Interviewer: The target is a bacterial protein, YjdM C-terminal domain-containing protein: MAEDRRVWKDAFGNELKDGDSVTAIKDLKVRGSSSVVKVGTKVKNIRLSEGDHDIDCKIEGFGAMQLKSEYIKKA

The starting nanobody, numbered sequentially along its chain, is: EVQLVESGGGLVQAGGSLRLSCAASGRTFSTYSMGWFRQAPGKERTFVARISASDGSTYYADSVKGRFTISRDNAKNTVYLQMNSLKPEDTAIYYCAADPPGYATPSYAYWGQGTQVTVSS

Structure prediction before any mutation:
Amino acid sequence: MAEDRRVWKDAFGNELKDGDSVTAIKDLKVRGSSSVVKVGTKVKNIRLSEGDHDIDCKIEGFGAMQLKSEYIKKA
Amino acid sequence: EVQLVESGGGLVQAGGSLRLSCAASGRTFSTYSMGWFRQAPGKERTFVARISASDGSTYYADSVKGRFTISRDNAKNTVYLQMNSLKPEDTAIYYCAADPPGYATPSYAYWGQGTQVTVSS
């Protein structure tokens, strides 16, 4: 039996690794907040997630976040 | 807004297979990432599988990797969960859920009523 490996990629197909920096490529809503993560927001030192999201990170102004990789670009 | 209806659950012997379907109604199914969750008796609802709207990437809980496959057919507004090599531990109510576009974090805003899967030993 072959095991599938999850590959984390940004919105453009670039492979992501722990510690990478990324930027938001569009304004993103945050549940429970009136503020959005603005396009161009820089997110440093990401950690890859094994769950239903792609990235655990900290975003300036929002604190600890779980982030979809489809809305980010590797820096 | 989207409404979701699961089907395909039932009783199956261990080692067997089932295919769950989730029919979506609404105008923008193709833009929603879709997920399957399950809730065993007396336990919290847990993640099973997700398929991304943007590129079709799939995500699985460790407990189902290699046995379950999520897929979608946008022409039919339907998401599927193919469940192979079923175990008694897979017994649960299975829920389909929809994650609207534009949120930073997966935000499953719409849920089906669930379909029961029972795996006998």

Designer: All structures and binding outcomes here are computed predictions, not measurements.

Interviewer: Say whether mutating the binder's tyrosine 103 to methionine and alanine 104 to valine raises binding.

Designer: It doesn't; predicted binding falls sharply. These CDR3 residues originally make backbone hydrogen bonds with target Lys29 and Lys68, but the variant has no reliable placement. Valine may be too bulky beside target Leu28.

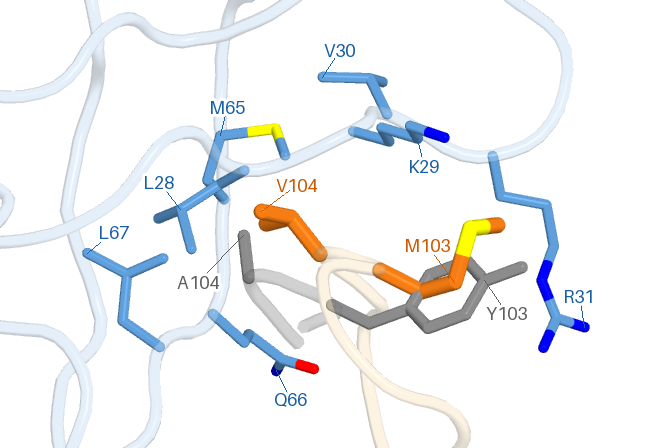
Tyrosine 103 to methionine and alanine 104 to valine (old gray, new orange), near target Leu28 and Lys29 (blue). The close-ups each come from a single predicted structure, whose polar contacts are dashed; the description keeps to bonds found in a majority of the models.

Interviewer: For tighter binding, is proline 101 to leucine with proline 106 to alanine worth synthesizing?

Designer: No, it is predicted to bind far worse. In CDR3, Pro101 only grazes the target, while Pro106 rests against target Asp52, His53 and Lys68. Losing that packing, or proline's stiffness, could explain why no convincing complex forms.

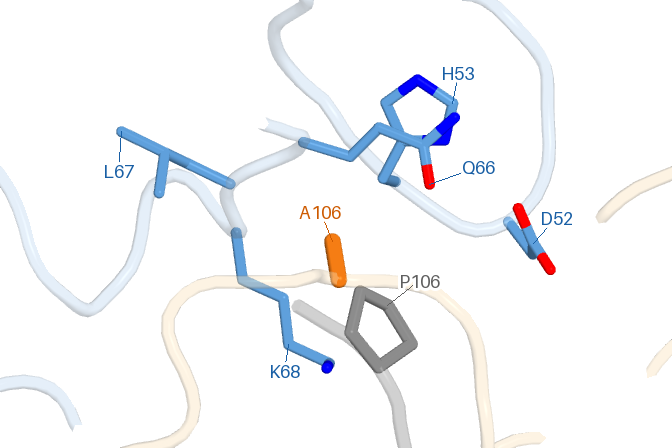
Proline 106 to alanine, near target Asp52, His53 and Lys68.

Interviewer: Does serine 33 to aspartate with aspartate 99 to threonine leave binding better or worse?

Designer: Much worse in the prediction, with no dependable pose. Threonine cannot keep CDR3's salt bridge to target Lys68, and the new CDR1 aspartate might repel target Glu70, which the serine brushes.

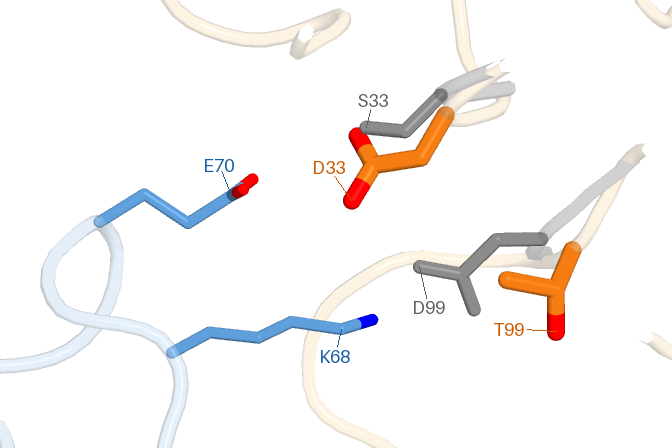
Serine 33 to aspartate and aspartate 99 to threonine, overlaid on the earlier pose near target Lys68 and Glu70.

Interviewer: Might serine 52 to arginine with proline 106 to tyrosine bind more poorly?

Designer: No; it is expected to bind better, and becomes the running best. In CDR2, Arg52 replaces a hydrogen bond to target Glu70 with salt bridges to Glu70 and Asp54. Binder Tyr106 keeps the packing against target His53 and Lys68 and hydrogen-bonds to Asp54. Both seem suited to this acidic patch, so neither gets sole credit.

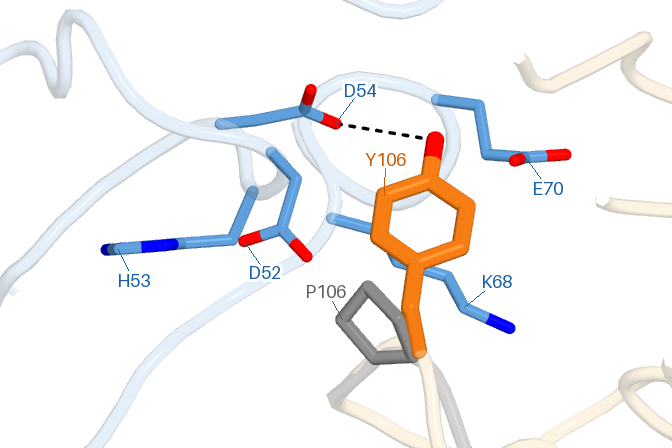
Proline 106 to tyrosine, near target His53, Asp54 and Lys68.

Interviewer: Which direction does binding move with alanine 53 to glycine and tyrosine 106 to alanine?

Designer: Steeply downward in the prediction, leaving the pose uncertain. CDR2's Ala53 has no steady target contact, so I suspect the lost tyrosine contacts, though glycine may also loosen its loop.

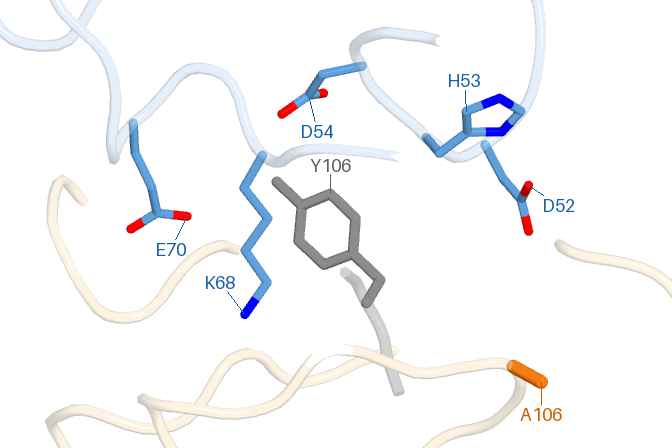
Tyrosine 106 to alanine, overlaid on the earlier pose near target His53 and Asp54.

Interviewer: Say whether tyrosine 103 to methionine with serine 107 to arginine raises binding.

Designer: It doesn't; it lowers predicted binding. Methionine still touches target Lys29 but loses Val30 and Arg31. Where CDR3's serine rests against that Arg31, the new arginine brings a probably repulsive positive charge.

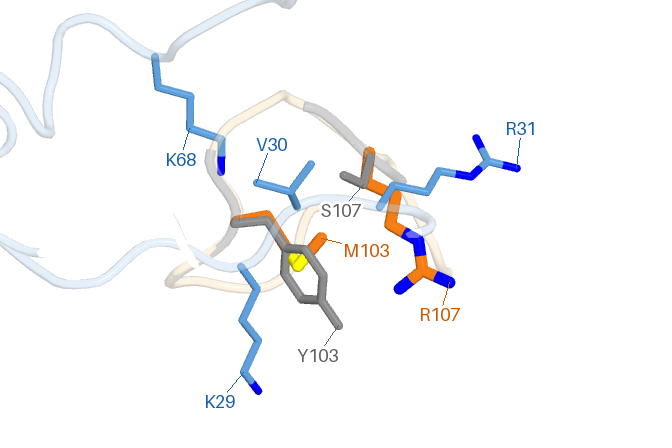
Tyrosine 103 to methionine and serine 107 to arginine, near target Lys29 and Arg31.

Interviewer: Is aspartate 99 to glutamate with glycine 102 to asparagine worth making?

Designer: No, weaker binding is expected. Glutamate keeps the salt bridge to target Lys68, and asparagine keeps glycine's backbone bonds while adding a hydrogen bond to target Lys26. These CDR3 contacts don't explain the decline.

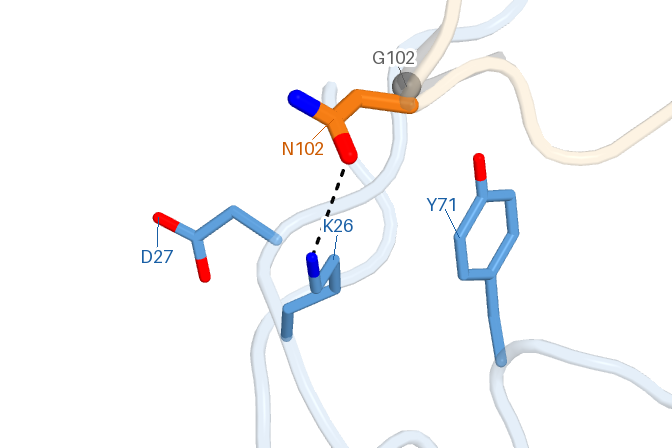
Glycine 102 to asparagine, near target Lys26 and Tyr71.

Interviewer: Is serine 54 to tyrosine with proline 100 to aspartate better or worse than the running best?

Designer: Worse, as modelled. CDR2's new tyrosine trades a hydrogen bond to target Glu70 for packing, and bonds to target Ala11's backbone. Binder Asp100 gains a backbone bond to target Lys68. Other CDR3 contacts shift, and Tyr106 stops packing against target Asp54, perhaps outweighing the gains.

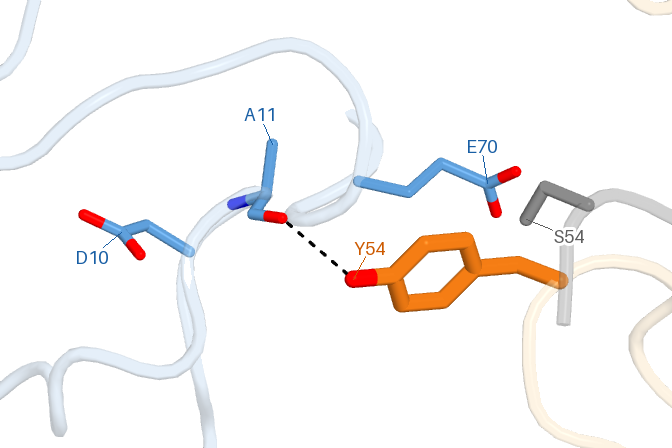
Serine 54 to tyrosine, near target Ala11 and Glu70.

Interviewer: Might arginine 50 to glutamine with tyrosine 103 to phenylalanine bind more poorly?

Designer: Yes, far poorer binding is expected, with no trustworthy pose. Neutral glutamine cannot keep Arg50's salt bridge from CDR2 to target Asp54, and phenylalanine removes the hydroxyl from the ring lying along target Lys29 to Arg31. Either could matter.

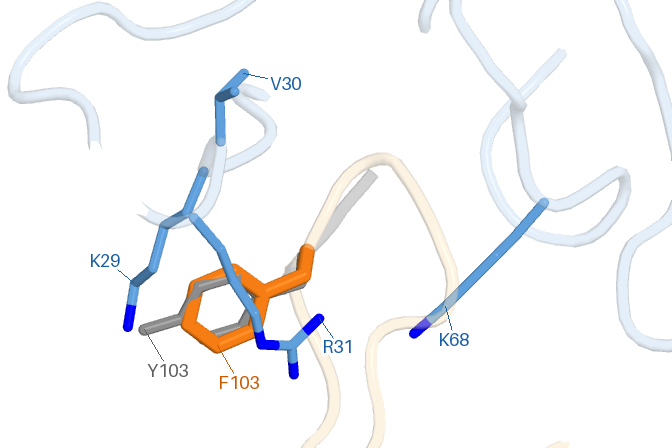
Tyrosine 103 to phenylalanine, near target Lys29, Val30 and Arg31.

Interviewer: Which way does binding move with serine 54 to tyrosine and aspartate 99 to threonine?

Designer: Far downward, and the prediction cannot place the binder securely. The design removes the serine bonded to target Glu70 and, again, the charge paired with target Lys68, which may be an anchor.

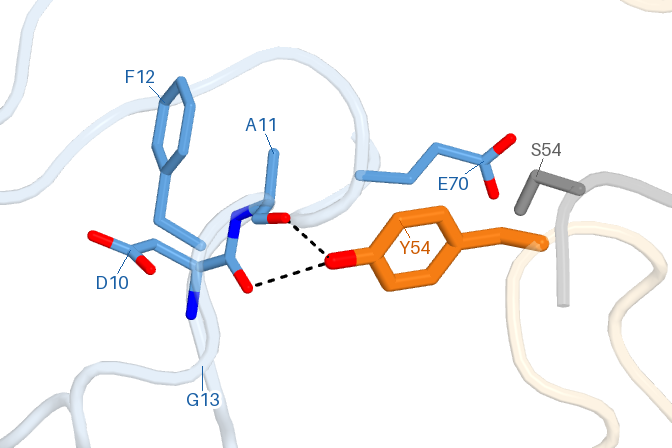
Serine 54 to tyrosine, near target Ala11, Phe12 and Glu70.

Interviewer: Does glycine 102 to glutamate with tyrosine 103 to lysine raise binding?

Designer: It doesn't; computed binding drops greatly, without a clear pose. Both charges enter a stretch whose backbone bonds to the target, and lysine may be repelled by target Lys29 and Arg31, where the ring lies.

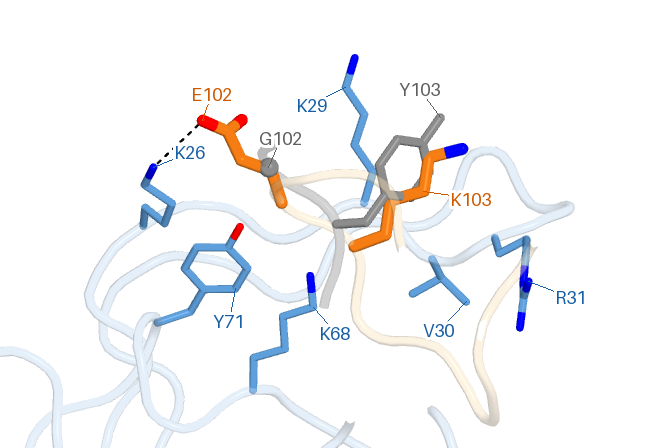
Glycine 102 to glutamate and tyrosine 103 to lysine, near target Lys26, Lys29 and Arg31.

Interviewer: Is proline 101 to tryptophan with tyrosine 103 to glutamate worth synthesizing?

Designer: No, it is predicted to bind much worse, and its placement is unresolved. Opposite charge may not replace the ring's packing against target Lys29 and Arg31, or tryptophan may not fit where proline skims target Tyr71.

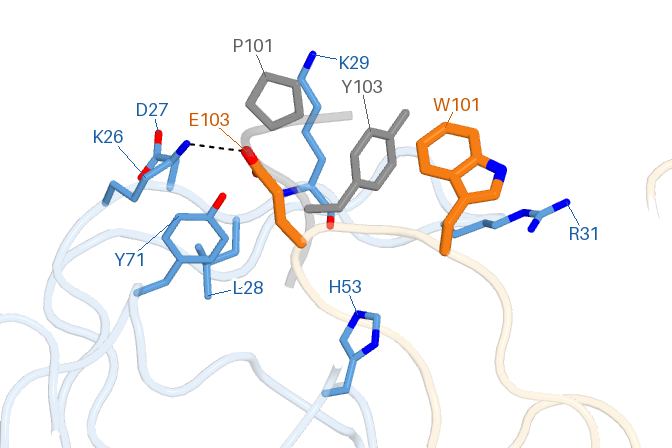
Proline 101 to tryptophan and tyrosine 103 to glutamate, near target Lys29, Arg31 and Tyr71.

Interviewer: Tell me whether proline 100 to methionine with glycine 102 to leucine leaves binding better or worse.

Designer: Better, by prediction, making this the running best. Leucine keeps glycine's backbone bonds to target Lys29 and Tyr71 and adds packing against Lys26 and Tyr71, whose carbon chain and ring plausibly suit it. Unlike proline, methionine has a backbone NH, and its backbone now bonds to target Lys68. Both may contribute.

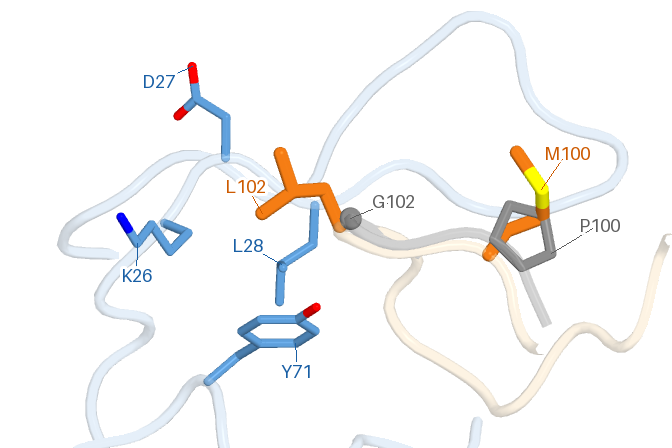
Proline 100 to methionine and glycine 102 to leucine, with target Lys26 and Tyr71.

Interviewer: Might tyrosine 59 to threonine with tyrosine 103 to histidine bind more poorly?

Designer: No; predicted binding is similar, and the running best stays. In CDR2, threonine still touches target Arg6 but loses Glu50, Gly51 and Asp52. Histidine keeps target Lys29 and Lys68 but loses Arg31. Binder Arg52 moves from target Asp54 to the backbone of Lys9 and Asp10, possibly compensating.

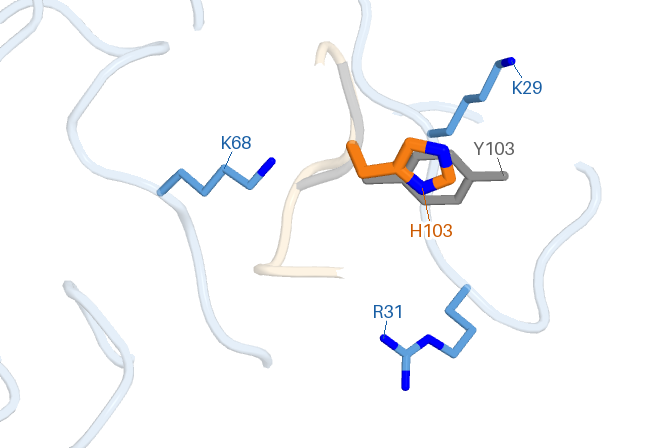
Tyrosine 103 to histidine, near target Lys29 and Arg31.

Interviewer: Which direction does binding move with aspartate 99 to proline and tyrosine 106 to valine?

Designer: Sharply downward, with no credible complex predicted. These side chains can supply neither the salt bridge to target Lys68 nor the hydrogen bond to target Asp54, a likely reason.

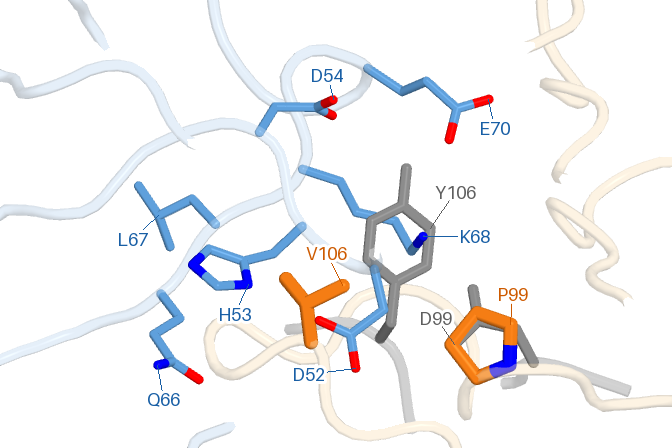
Aspartate 99 to proline and tyrosine 106 to valine, near target Asp54 and Lys68.

Interviewer: Say whether leucine 102 to phenylalanine with tyrosine 106 to isoleucine raises binding.

Designer: It doesn't; modelled binding is far weaker. Phenylalanine keeps leucine's contacts, but isoleucine loses target Asp54, and binder Arg50 switches its salt bridge from that residue to target Glu70. Leaving Asp54 seems the likelier cause.

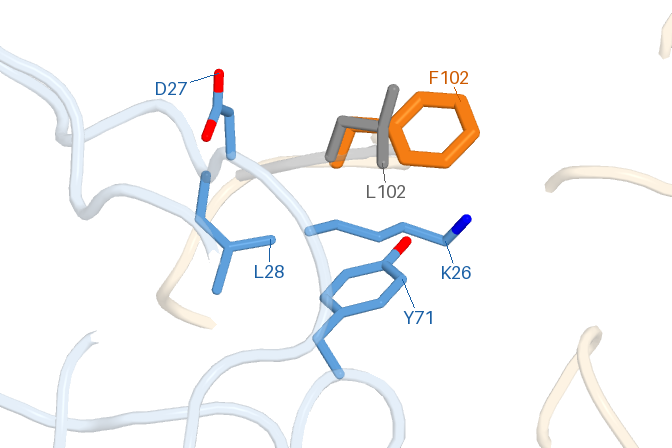
Leucine 102 to phenylalanine, near target Lys26 and Tyr71.

Interviewer: Is tyrosine 59 to histidine with threonine 105 to serine worth synthesizing?

Designer: Yes, likely; predicted binding improves, and both mutations are kept. Histidine gives up target Glu50 and Asp52, keeps the bond to Gly51's backbone and gains a hydrogen bond to Arg6. In CDR3, serine touches target Gln66 just as threonine does. The new bond may help, but the mutations aren't separated.

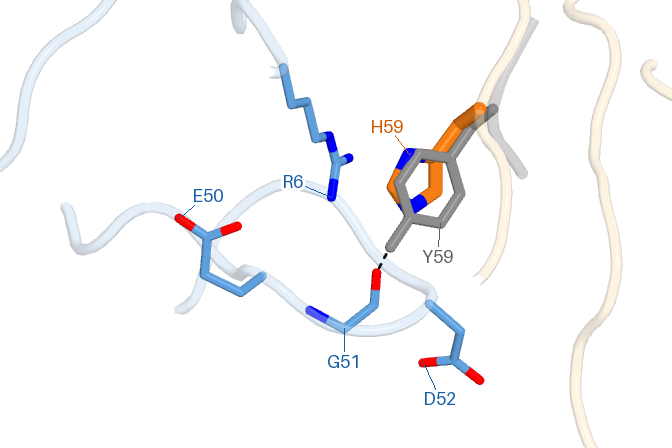
Tyrosine 59 to histidine, near target Arg6 and Gly51.

Interviewer: Which design is best overall?

Designer: The one carrying Arg52, His59, Met100, Leu102, Ser105 and Tyr106. Its interface is confidently modelled, and it is predicted to bind far better than the start: EVQLVESGGGLVQAGGSLRLSCAASGRTFSTYSMGWFRQAPGKERTFVARIRASDGSTHYADSVKGRFTISRDNAKNTVYLQMNSLKPEDTAIYYCAADMPLYASYSYAYWGQGTQVTVSS

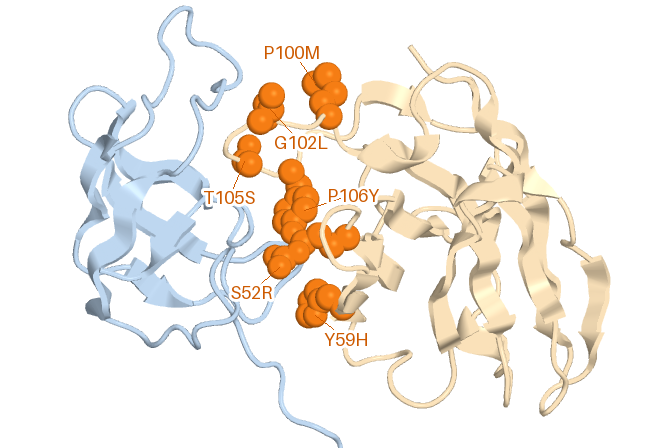
The final complex, with the target pale blue, the binder pale orange and mutated side chains as orange spheres.

Interviewer: What does this target want from a binder?

Designer: The predictions favor a CDR3 whose backbone bonds to target Lys29 and Lys68. Its preferred side chains are aspartate at 99 for target Lys68, leucine at 102 against target Lys26 and Tyr71, tyrosine or perhaps histidine at 103, small residues at 104 and 105, and tyrosine at 106 reaching target Asp54.

In CDR2, they favor arginines at 50 and 52 facing the target's acidic Asp54 and Glu70, although in the final design Arg52 packs against target Glu70 and hydrogen-bonds to Ser69 instead of forming salt bridges. Binder Ser54 and His59 supply hydrogen bonds to target Glu70 and Arg6.

They disfavor removing the charge at binder positions 50 or 99, alanine or branched aliphatic residues at 106, charged residues at 103, bulk at 54 or 101, and arginine at 107. Because every design pairs two mutations, these preferences for single positions remain inferences.